# Interface mutations in an antibody Fv designed against ADP-ribose pyrophosphatase

The starting design was an antibody Fv modelled against ADP-ribose pyrophosphatase from Pseudomonadota. It lay across a glutamate-rich helix of the target and the loops around it. All structures and binding effects described here were predicted by computation, and none was measured.

Target sequence: MTLKVEVLERVERYEGFFGLSTFRLRHTLYGGGWSHEISRELFHRGACVAVLPYDPVREEVLLIEQFRIGALGQKEPPWLTEIVAGGIEAGETPEDVAFREAGEEAGLALKTLHRIGSFFTSPGGTGERVTLFIGLVEGPLEGGLHGLAEEGEDIRSFTLSLDAAEQAVASGRVDSMIPAYAIQWLATHRDLFKVPGPMS

Starting design: VH: QVQLVQSGAEVKKPGASVKVSCKAFGYMFIAIYIHWVRQAPGQGLEWVGWIFPYRGKTNYAQKFQGRVTMTRDTSISTAYMELSRLRSDDTAVYYCARQRRRFGASGIWGQGTMVTVSS VL: DIQMTQSPSSVSASVGDRVTIACRASESISNRLNWYQQRPGKAPQLLIYAAIIRASGVPSRFSGSGSGTDFTLTINSLQPEDFATYYCQQTYSARPTFGGGTKLEIK

Residues were numbered sequentially along each chain, with binder residues marked heavy or light. CDR-H1 and CDR-H2 covered target residues from G91 to L110, while CDR-H3 reached F17, E89 and the glutamates around E104 and E151. The light chain lay mainly beside target E15 and G16. Each mutant was made from the best design so far, termed the baseline, and compared with it.

## Charged contacts of CDR-H3 and CDR-H2

Heavy R100N replaced a CDR-H3 arginine that lay against target E151 and formed a salt bridge with it. Under this mutation, predicted affinity moved downward, and the baseline was kept. The mutant could not be placed reliably, so its contacts were unknown. Asparagine is short and neutral, which made loss of the charge pair a plausible cause.

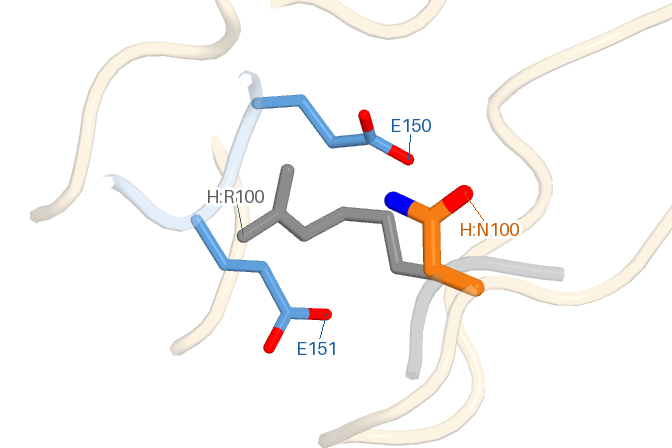
Heavy R100N near target E150 and E151, with the old side chain in gray, the new one in orange and target residues in blue. Dashes in these pictures mark polar contacts in a single prediction; only those that persist from model to model count as bonds in the text.

Heavy K57E reversed the charge of a CDR-H2 lysine that paired with target D96 and hydrogen-bonded to the backbone of G91. In the model, it appeared to leave the Fv worse at binding, and it was not retained. No dependable structure emerged. A glutamate would probably be repelled by D96 and could not donate the hydrogen bond.

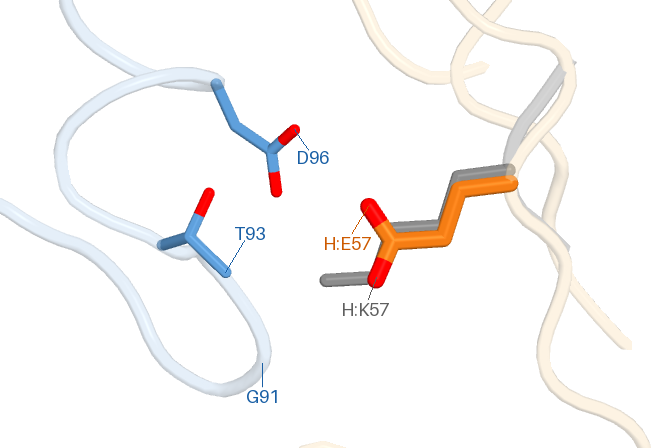
Heavy K57E, laid onto the earlier design's pose, with target G91, T93 and D96.

## The target surface from F17 to the E89–E92 loop

Heavy F103Y added a hydroxyl to a CDR-H3 residue whose ring rested on target F17 and whose backbone hydrogen-bonded to E89. When it was introduced, computed affinity fell, so phenylalanine stayed. The binding geometry of the mutant was uncertain, although a polar group may have been poorly accommodated at this nonpolar contact.

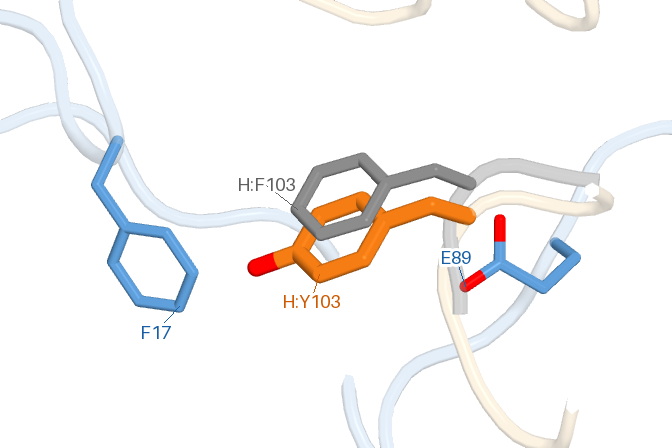
Heavy F103Y with target F17 and E89.

Light A94T enlarged a CDR-L3 alanine that only grazed target A90 and G91. According to the model, it likely diminished binding, and it was dropped. The mutant had no well-defined placement. A branched side chain may have crowded the target loop, but the faint original contact offered little explanation.

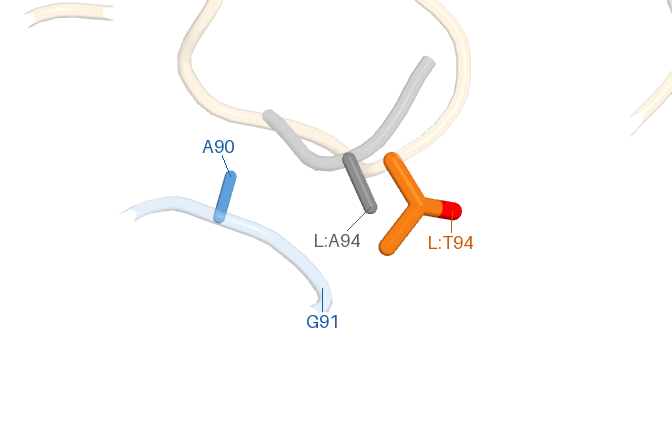
Light A94T with target A90 and G91.

Heavy R102Y exchanged a CDR-H3 arginine that leaned on target F17 for an aromatic residue. Engineered into the baseline, it tightened predicted binding and was carried forward. The tyrosine still contacted F17, while light I52 gained contact with target G16 and light I53 with F17. Heavy R101 lost its packing against target E104. The ring probably suited F17 better than a flexible, charged side chain, and may have helped CDR-L2 settle alongside.

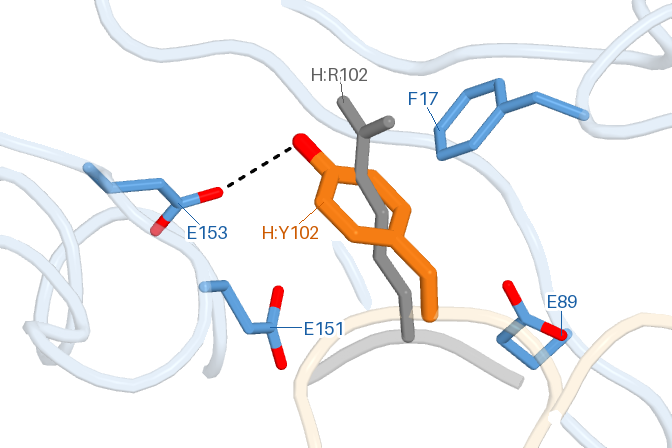
Heavy R102Y with target F17, E89, E151 and E153.

Heavy Y33L removed a CDR-H1 tyrosine that hydrogen-bonded to target E92 and lay against both E92 and target R100. Its predicted effect on binding was negative, and the baseline stood. The new contacts could not be assigned with confidence. Leucine lacks both the hydroxyl and the flat ring, and either loss could have mattered.

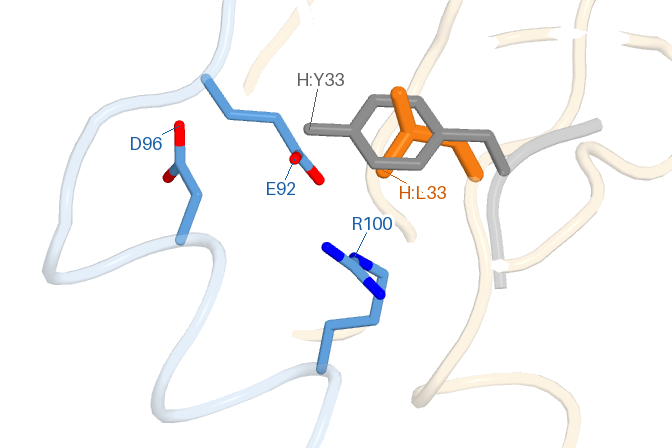
Heavy Y33L with target E92, D96 and R100.

Heavy Q99R placed a positive charge at a CDR-H3 position that had made no persistent contact with the target. Under this mutation, modelled affinity moved upward, and the mutant became the baseline. The arginine reached target E89 and formed a salt bridge with E92, although it also came near the positively charged target R100. Attraction to the surrounding acidic residues presumably outweighed that repulsion.

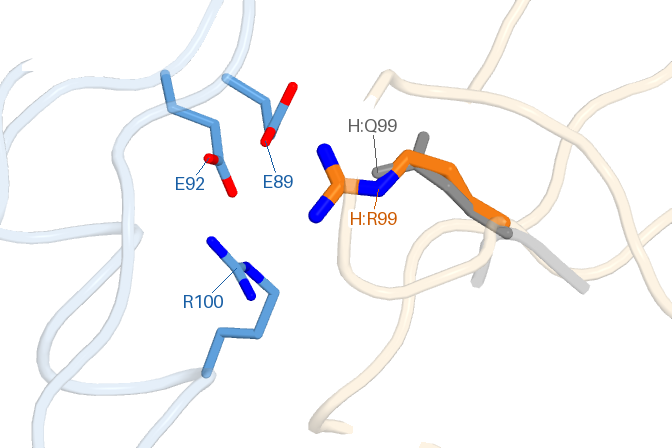
Heavy Q99R with target E89, E92 and R100.

## CDR-L3 behind the contact surface

Light P96S replaced a CDR-L3 proline that did not steadily touch the target. In the model, it appeared to leave the Fv better at binding, and it joined heavy Q99R/R102Y in the baseline. The serine made no lasting target contact either, so the contacts did not explain the gain. Releasing the backbone constraint of proline may have let the loop adjust.

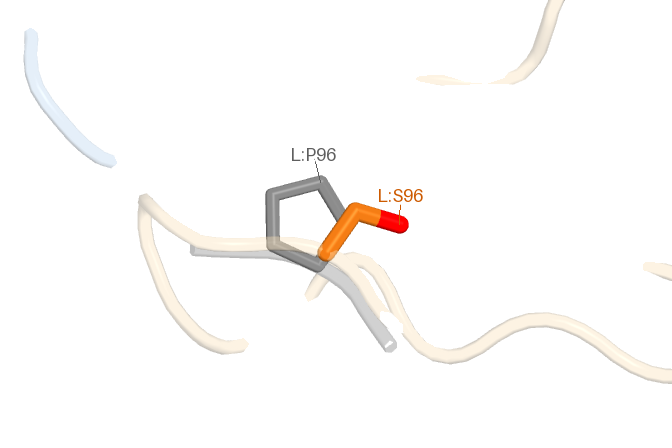
Light P96S, with no target residue close enough to be drawn.

## CDR-H1 and CDR-H3 around the acidic helix

Heavy A31S added a hydroxyl to a CDR-H1 alanine that sat against target G103. When it was introduced, predicted affinity roughly held, and alanine was kept. The serine preserved the G103 contact and also touched target R100. The site seemed to accept either small side chain, with no evident benefit from the added contact.

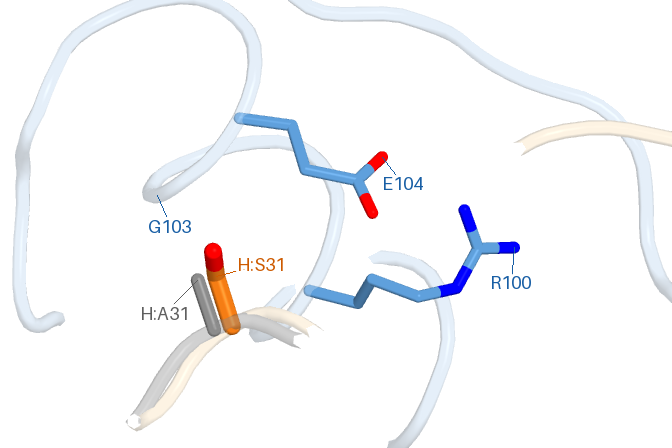
Heavy A31S with target R100, G103 and E104.

Heavy R101N shortened and neutralized a CDR-H3 arginine that formed salt bridges with target E101, E104, E105 and E153. This residue also made a backbone hydrogen bond to target E151 and lay near target R100. According to the model, the mutation likely diminished binding by a large margin, and it was rejected.

The asparagine only touched target R100 and hydrogen-bonded to E104. Heavy R99 lost its contacts with target E89 and E92, and heavy I32 parted from E104. New contacts of light S56 with target E150 and light A94 with target A90 did not compensate. The length and charge of arginine were probably what allowed this position to engage the whole glutamate cluster.

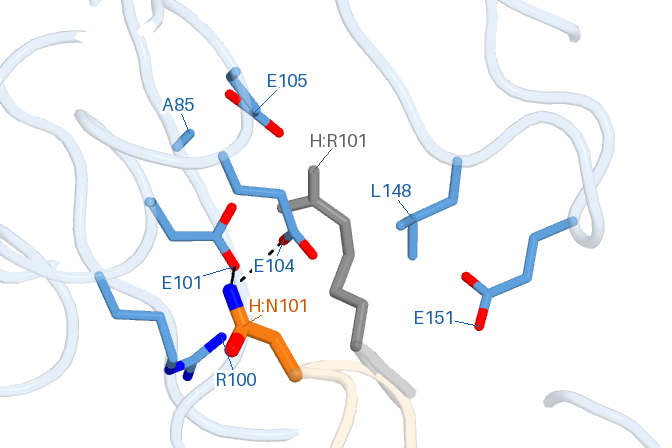
Heavy R101N with target A85, R100, E101, E104, E105, L148 and E151.

Heavy Y33I put a branched aliphatic residue in place of the tyrosine that contacted target E92 and R100. Engineered into the baseline, it loosened computed binding and was set aside. The isoleucine scarcely reached E92. Heavy W50 gained contact with target G91, but heavy R101 lost its packing against target E151 and E153, and light S30 lost its hydrogen bond to target E15. As with leucine, hydrophobic bulk alone appeared unable to replace tyrosine.

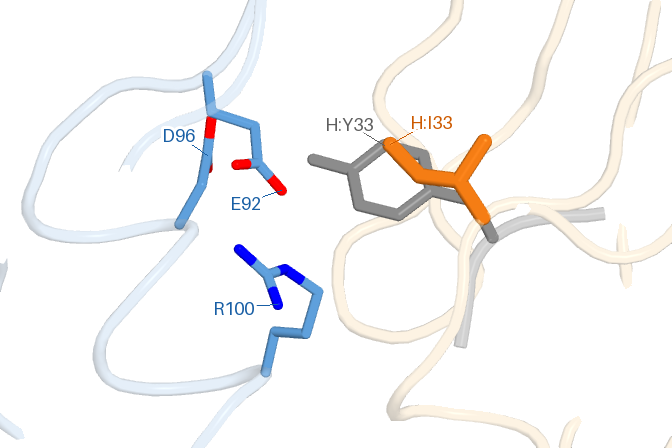
Heavy Y33I with target E92, D96 and R100.

Heavy M28F altered a CDR-H1 methionine that stretched over target G103, G107, L108 and A109, where the helix gave way to a loop. Its predicted effect on binding was about neutral, and methionine remained. The phenylalanine covered the same residues, and heavy F52 gained contact with target F99. This patch seemed equally well served by either large hydrophobic side chain.

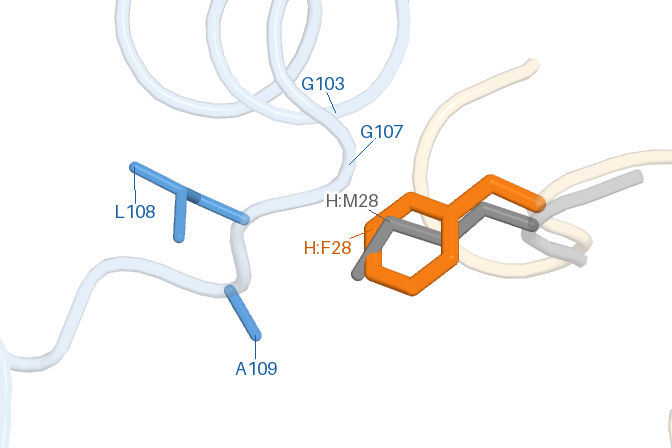
Heavy M28F with target G103, G107, L108 and A109.

Heavy Y33Q substituted a polar amide for the tyrosine that hydrogen-bonded to target E92 and rested on target R100. Under this mutation, predicted affinity moved downward, and the baseline was unchanged. Although glutamine can donate hydrogen bonds, it only brushed E92. Heavy W50 met target G91 and heavy R99 met target R100, while light S30 lost its hydrogen bond to target E15. Together, the leucine, isoleucine and glutamine mutants suggested that the site favored a rigid ring able to pack while holding a hydroxyl within reach of E92.

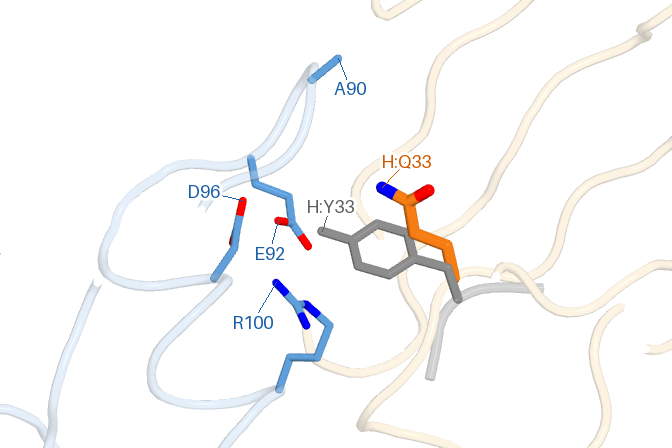
Heavy Y33Q with target A90, E92, D96 and R100.

Heavy S106I introduced a larger, hydrophobic side chain at a CDR-H3 position with no stable target contact. In the model, it appeared to leave the Fv better at binding, and it was adopted. The isoleucine likewise made no steady contact. Heavy R99 gave up target E89 and its salt bridge with E92 and came to rest on target R100, while heavy Y54 lost contact with target A109. These shifts did not clearly explain the gain, which may have arisen indirectly from the shape of the loop.

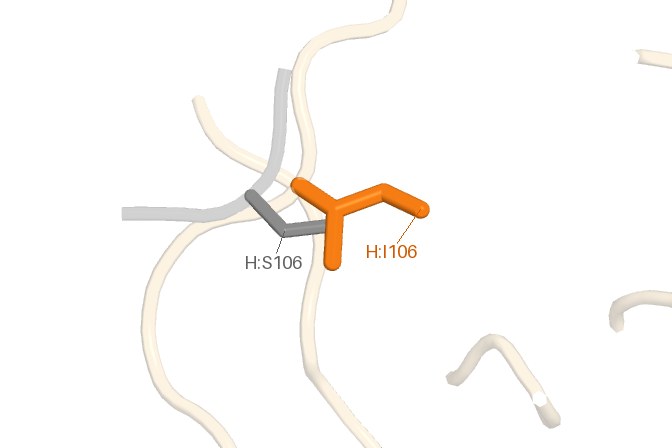
Heavy S106I, with no target residue close enough to be drawn.

## The interface as a whole

The best design combined heavy Q99R/R102Y/S106I with light P96S. It was predicted to bind far better than the starting design, and its interface was modelled with moderate confidence. In this complex, heavy R99 formed a salt bridge with target E104, while heavy Y102 contacted target F17 and E151 and hydrogen-bonded to E153.

Final design: VH: QVQLVQSGAEVKKPGASVKVSCKAFGYMFIAIYIHWVRQAPGQGLEWVGWIFPYRGKTNYAQKFQGRVTMTRDTSISTAYMELSRLRSDDTAVYYCARRRRYFGAIGIWGQGTMVTVSS VL: DIQMTQSPSSVSASVGDRVTIACRASESISNRLNWYQQRPGKAPQLLIYAAIIRASGVPSRFSGSGSGTDFTLTINSLQPEDFATYYCQQTYSARSTFGGGTKLEIK

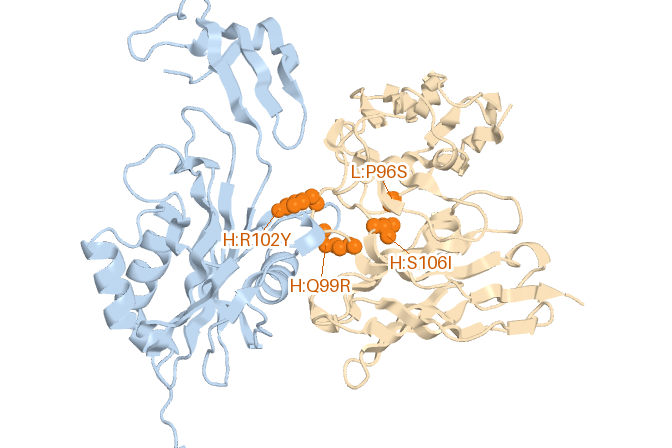
The whole final complex, with the target in pale blue, the binder in pale orange and side chains that differ from the start as orange spheres.

The predictions favored long, positively charged side chains facing the acidic surface of this target. Among the positions tested, heavy R101 in the cluster of target E101, E104, E105 and E153 mattered most. It was supported by heavy R100 at target E151, heavy K57 at target D96 and an arginine at heavy 99. Aromatic residues were preferred elsewhere: heavy Y102 and F103 beside target F17, and heavy Y33 against target E92 and R100.

Heavy 28 tolerated either methionine or phenylalanine, and heavy 31 either alanine or serine. Away from direct contact, the predictions favored light S96 and heavy I106, for reasons that remained unclear. They disfavored removing or reversing the charges in the tested salt bridges, replacing heavy Y33 with aliphatic or amide side chains, adding a hydroxyl to heavy F103, and enlarging light A94 to threonine.